Engineer: The target is a DUF7674 domain-containing protein from Sphingobacteriaceae: METKVIKTIREWLPQVIHEQICDDYTALQSLAGYFLQHIHGDEDQQAMAIEAAQIVNILYLNGKLHDKNAIENEFLSIIANEETPKSLKKHLAFFPKELRQVYLKTIIEN

The starting nanobody, numbered sequentially along the chain, is: DVQLQESGGGLVQAGGSLRLSCAASGSISDFNLMGWWRQAPGKEREFVARITDSGITQLADSVKGRFTISIDSAENTLALQMNRLKPEDTAVYYCFAIRARRYWGQGTQVTVSS

The predicted pose of the binder on its target:
Amino acid sequence: METKVIKTIREWLPQVIHEQICDDYTALQSLAGYFLQHIHGDEDQQAMAIEAAQIVNILYLNGKLHDKNAIENEFLSIIANEETPKSLKKHLAFFPKELRQVYLKTIIEN
Amino acid sequence: DVQLQESGGGLVQAGGSLRLSCAASGSISDFNLMGWWRQAPGKEREFVARITDSGITQLADSVKGRFTISIDSAENTLALQMNRLKPEDTAVYYCFAIRARRYWGQGTQVTVSS
């Protein structure tokens, strides 16, 4: 019934998964919004953004091609669209090392 | 197959200090995030501190200013320096690490007497 992506996000960050969310696309979009909402905040808010990125990295490392593509398109690309030269260094510091490489590729290919 | 092993726990008087260490069976630099949780008898597990591979730290409000978290790459350990200990800091302290999943240590007992 519930996908692995939605189940994982709900276990770590239940507040990101609203009752209407029933597919991986909207779940990842919601998580991207959560990340962007918290990334410029104080230490506690930044911790929330860091947690979101850790969840995505776990899903990416354990995911099949479909999961990786969904993460790239519905999470990383959304964040990349907000990226500026000044914000890139900050965002990279919040990503786990594996996602940093994927994120940089996403920026270059945009 | 990652194993985490805590050390440095024990009995200490209020106001004292302890330094916890967490050793990993592999390279500690392979993890993206490491940290400490604690659990007192009859209570739920409580976040204490964490550090990312990029050096960003977070501490729980209850320990800010008293505890410091660090990674010692040369010793291949995660450390928690605990100063000005209080009886309410009494708990089993668990190391955790994250990469493809979350890994937990077995825990080390910290007891702070009045």

Analyst: All structures and binding changes here are computational predictions, not observations.

Engineer: The first trial is L33F/T52V, in the binder's CDR1 and CDR2. How does it fare?

Analyst: It underperforms badly in silico. L33 rested against the target's Q54 and T52 against its I50, but the variant has no reliable pose. The bulkier ring or the lost hydroxyl could be responsible. The starting design remains the parent sequence.

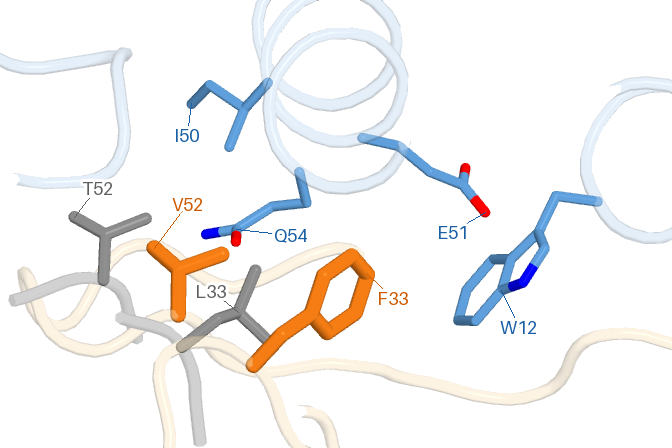
L33F/T52V near target W12, I50, E51 and Q54, with old side chains gray, new ones orange and target residues blue. These views use one predicted model apiece and draw its polar contacts as dashes; the text counts only contacts that most of the models share.

Engineer: What about I98L/A100Y in CDR3?

Analyst: It runs about level with the parent sequence in silico and isn't kept. L98 retains the isoleucine's contacts with target W12 and I58 and adds Q54. Y100 keeps the backbone hydrogen bond to target N62 and reaches L61. The added packing brings no clear net benefit.

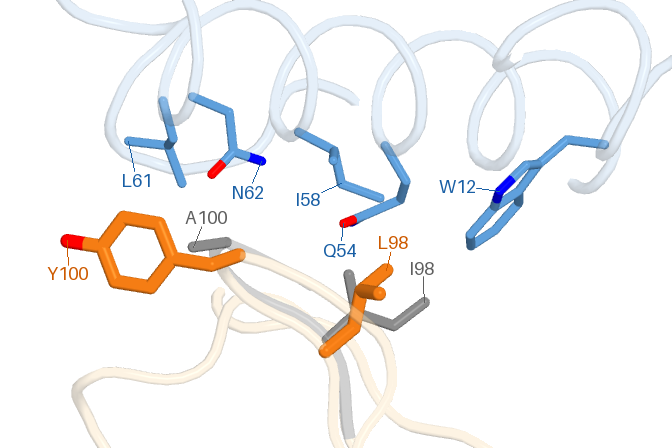
I98L/A100Y with target W12, Q54, I58, L61 and N62.

Engineer: And D30N in CDR1?

Analyst: It makes no real difference in silico, so D30 stays. Both residues hydrogen-bond to target K97 through their backbone, which may be why the side chain's charge matters little.

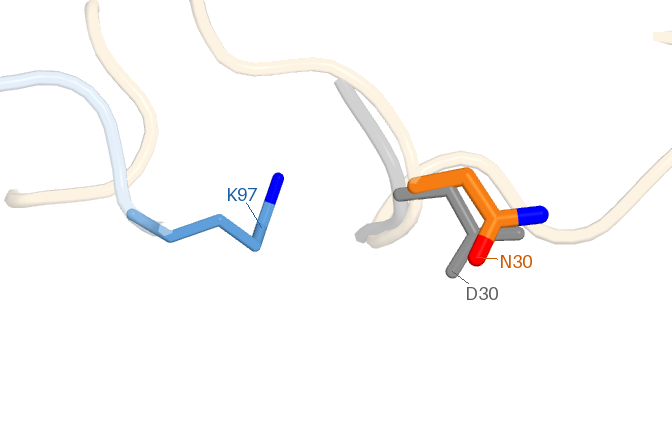
D30N beside target K97.

Engineer: What does D53I do in CDR2?

Analyst: That mutation underperforms by a wide margin in silico and is dropped. D53 formed a salt bridge with target R100, which a hydrocarbon side chain cannot do, and no dependable binding pose emerges.

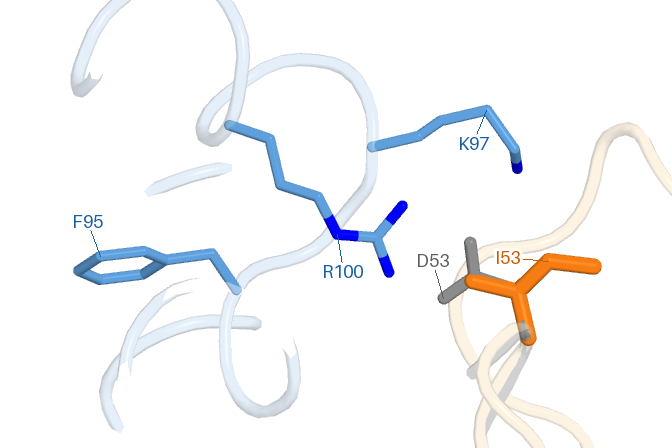
D53I laid onto the parent's pose, with target F95, K97 and R100.

Engineer: And D53A at the same position?

Analyst: It also underperforms heavily in silico, again with an uncertain pose. Alanine is too small for crowding to be a likely cause, so both results point to the loss of the carboxylate facing target R100. D53 stays.

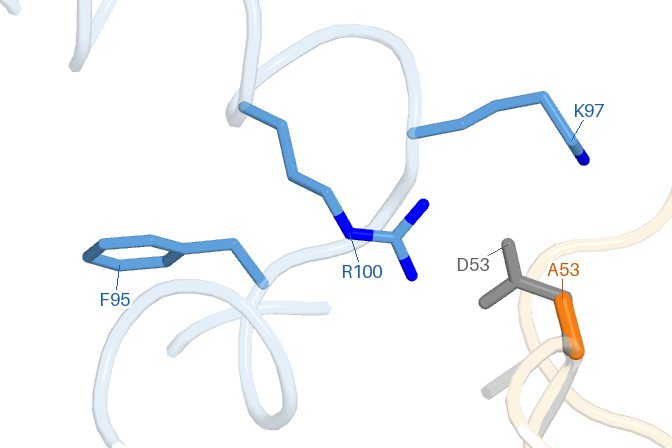
D53A overlaid on the parent's pose, with target F95, K97 and R100.

Engineer: How does L33Q/I56P, in CDR1 and CDR2, compare?

Analyst: In silico it underperforms severely, cannot be placed with confidence and is discarded. I56 lay against target I50, A93 and F94, a hydrophobic patch that suits it. Proline may cover that patch poorly or distort the loop, while glutamine makes the contact with target Q54 more polar. The two effects can't be separated.

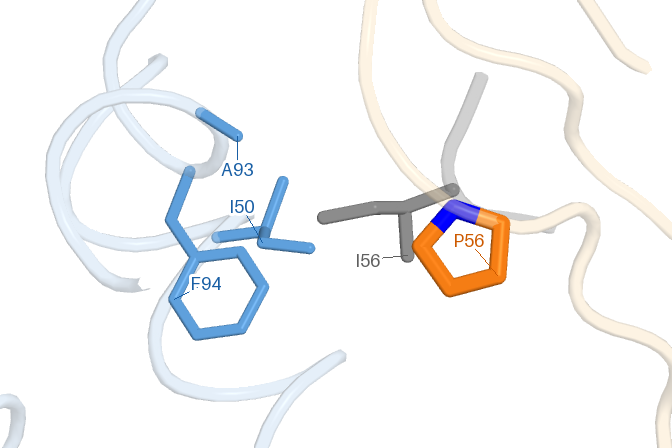
I56P with target I50, A93 and F94.

Engineer: Next is L33M/R99H, in CDR1 and CDR3.

Analyst: This pair outperforms in silico and becomes the parent sequence. M33 sits against target Q54 as leucine did. H99 replaces the arginine's salt bridge to target E98 with a hydrogen bond and also touches L61. A flexible methionine or a compact ring may fit better, but neither can be credited individually.

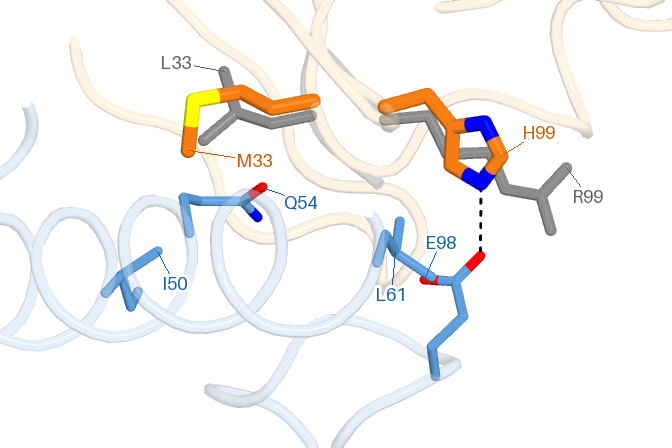
L33M/R99H with target I50, Q54, L61 and E98.

Engineer: What happens with A100F in CDR3?

Analyst: It outperforms the parent sequence in silico and is carried forward. In this parent, A100 already touches target L61 and bonds to N62 through its backbone. Phenylalanine does both, presumably covering more of the leucine.

Other binder residues adjust too. N32 trades its hydrogen bonds to target K97 for a bond to N57, D53 bonds to that lysine's backbone, and H99 leaves target L61.

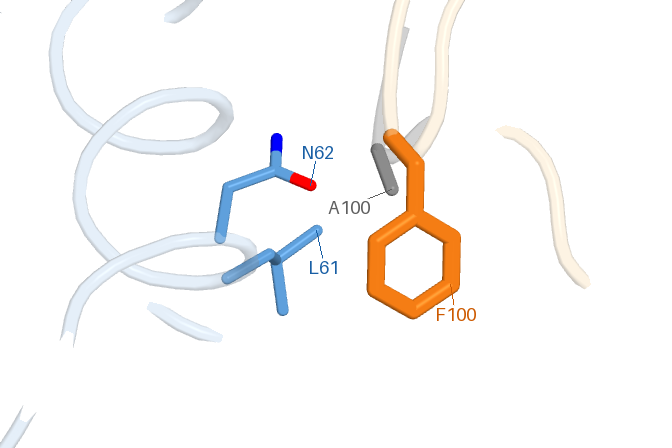
A100F with target L61 and N62.

Engineer: What about T52I/D53Q in CDR2?

Analyst: The pair underperforms sharply in silico and isn't kept. I52 packs against target I50, which threonine only grazed in this parent. However, Q53 reduces the salt bridge with target R100 to a hydrogen bond and loses the contacts with K97. Given the earlier mutations at 53, the missing charge is the likelier cause.

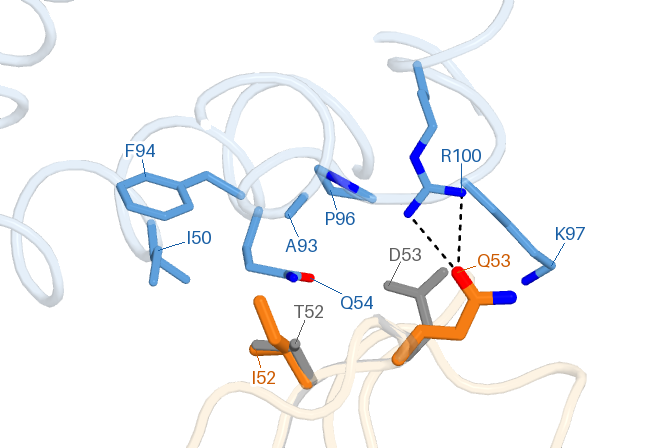
T52I/D53Q with target I50, Q54, A93, F94, P96, K97 and R100.

Engineer: And F31L/R101K, in CDR1 and CDR3?

Analyst: Together they outperform in silico, giving a new parent sequence. F31 had little contact with target K97, whereas L31 makes a backbone hydrogen bond to it, as binder S29 now does again. K101, like the arginine, only brushes target I58. CDR1 may be seated better, even though binder D53 now lies near the like-charged target E98, but neither mutation is tested alone.

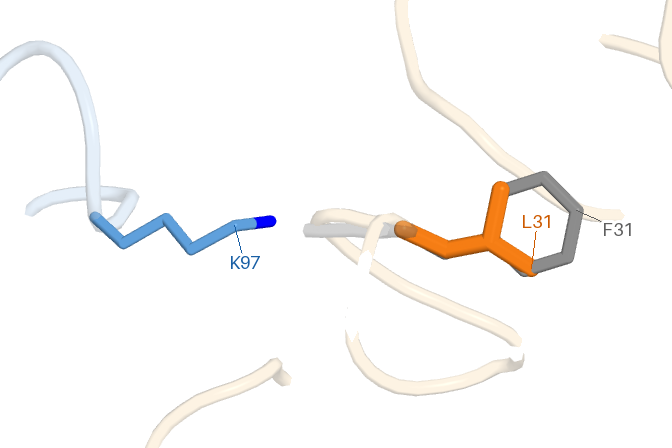
F31L beside target K97.

Engineer: How does D53E/I98H, in CDR2 and CDR3, do?

Analyst: It underperforms greatly in silico, so the parent sequence stands. E53 keeps the salt bridge to target R100 and still touches K97, but loses P96 and the bond to the K97 backbone. Binder S29 and L31 lose their bonds to K97 as well. H98 stays on target W12 but gives up I58 for a hydrogen bond to Q54. The longer acid may displace the loops, or histidine may be too polar for that spot.

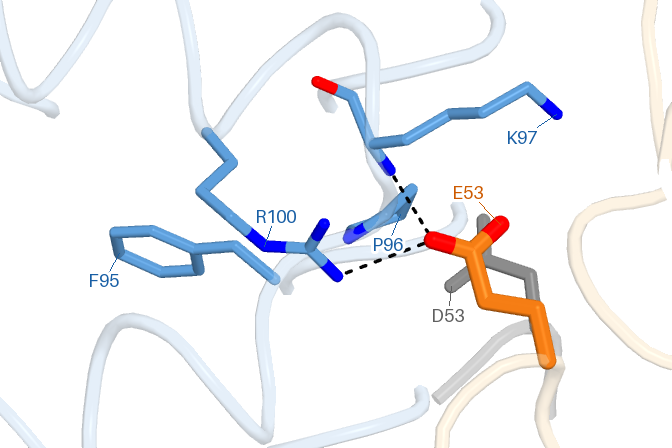
D53E with target F95, P96, K97 and R100.

Engineer: What does N32D do in CDR1?

Analyst: In silico it underperforms drastically, with no trustworthy pose, and is set aside. N32 hydrogen-bonds to target N57 and E98, bonds to Q54 through its backbone and rests on P96. Aspartate has nearly the same shape, so the likely problem is replacing a hydrogen-bond donor with a negative charge beside target E98.

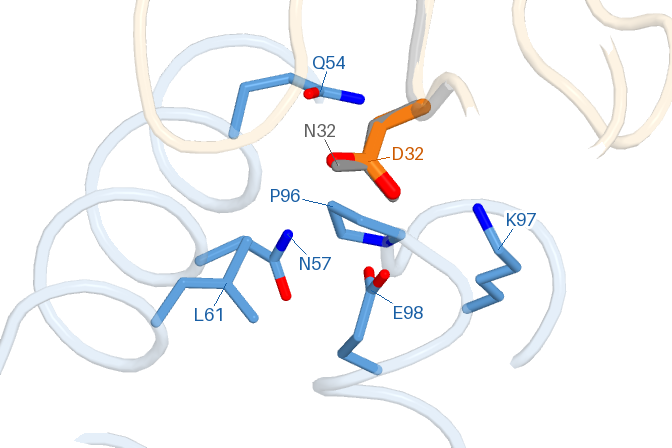
N32D laid onto the parent's pose, with target Q54, N57, L61, P96, K97 and E98.

Engineer: And L31R/D53Y, in CDR1 and CDR2?

Analyst: This trial underperforms by a long way in silico, and neither mutation is kept. The pose is unresolved. Tyrosine removes the acid that paired with target R100, which could be enough by itself. Arginine adds positive charge near target K97, where L31 made its backbone bond, though its share is unknown.

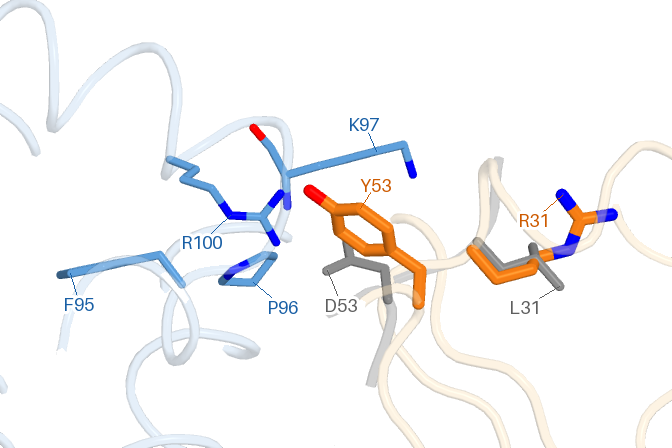
L31R/D53Y overlaid on the parent's pose, with target F95, P96, K97 and R100.

Engineer: What about N32R/F100I, in CDR1 and CDR3?

Analyst: It underperforms steeply in silico and is dropped, with no convincing pose. Arginine could in principle pair with target E98, but may be too long for the space N32 occupies. Isoleucine also removes the ring that lay on target L61, so either mutation may contribute.

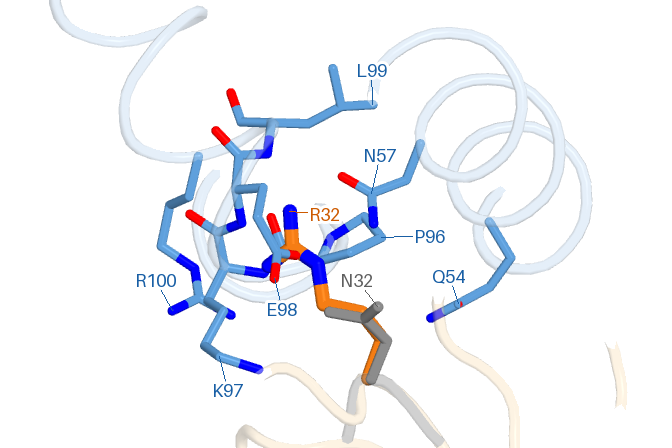
N32R laid onto the parent's pose, with target Q54, N57, P96, K97, E98, L99 and R100.

Engineer: And N32E on its own?

Analyst: It too underperforms strongly in silico, without a credible pose. Glutamate brings both extra length and a negative charge toward target E98. All the replacements at 32 are consistent with a need for a small, neutral amide, and N32 stays.

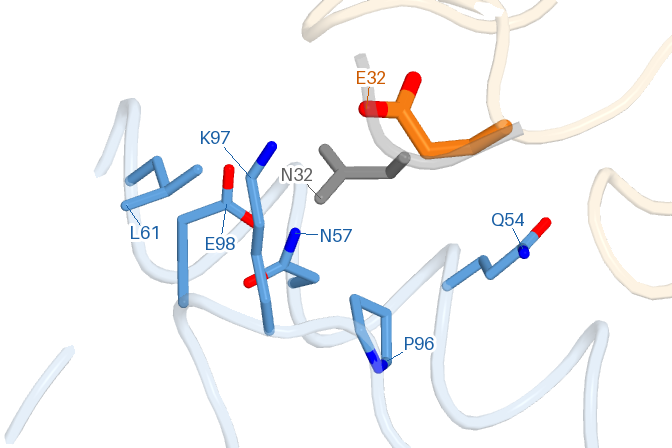
N32E with target Q54, N57, L61, P96, K97 and E98.

Engineer: What does F100A do in CDR3?

Analyst: The reversion underperforms in silico, plainly though not drastically, so F100 stays. Alanine keeps the backbone bond to target N62 but loses the packing on L61. The variant falls behind even though binder D53 is no longer close to target E98, which supports a useful role for the ring.

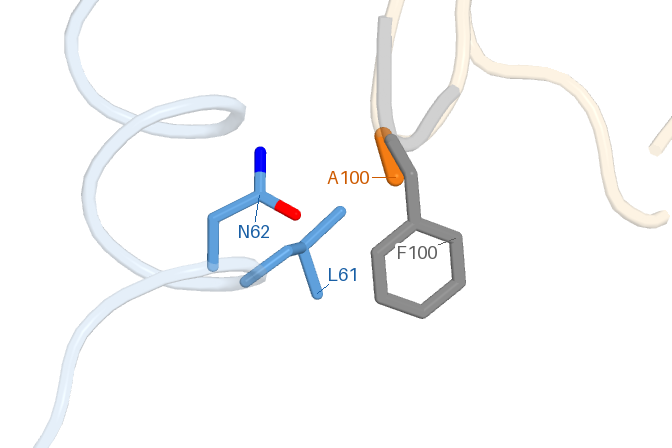
F100A with target L61 and N62.

Engineer: Which design is best overall?

Analyst: The one carrying F31L/L33M/R99H/A100F/R101K. It far outperforms the starting design in silico, and its interface is predicted with confidence.

Its sequence is: DVQLQESGGGLVQAGGSLRLSCAASGSISDLNMMGWWRQAPGKEREFVARITDSGITQLADSVKGRFTISIDSAENTLALQMNRLKPEDTAVYYCFAIHFKRYWGQGTQVTVSS

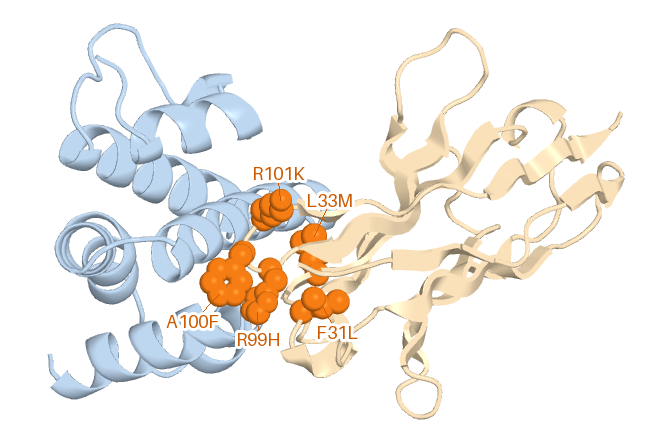
The whole final complex, with the target pale blue, the binder pale orange and side chains that differ from the start as orange spheres.

Engineer: So what does this target want from a binder?

Analyst: The predictions favor two short polar side chains. One is binder D53, which pairs with target R100 and bonds to the K97 backbone. The other is binder N32, a neutral amide bonding to target N57 and E98. Binder positions 29 to 31 hold target K97 through their backbone, and position 30 accepts either aspartate or asparagine.

Around these, the predictions favor nonpolar packing: binder I56 on target I50, A93 and F94, binder I98 on W12 and I58, and binder F100 on L61. F100 is the only gain shown by a mutation made alone, while M33 with H99, and L31 with K101, are supported only as pairs.

They argue against removing the acid at binder position 53 or putting a charged residue at 32. Glutamate at 53, proline at 56, histidine at 98, and phenylalanine or glutamine at 33 also call for caution, though each fares poorly only in combination. Close chemical resemblance is no guarantee, since N32D barely changes the shape yet sharply weakens predicted binding.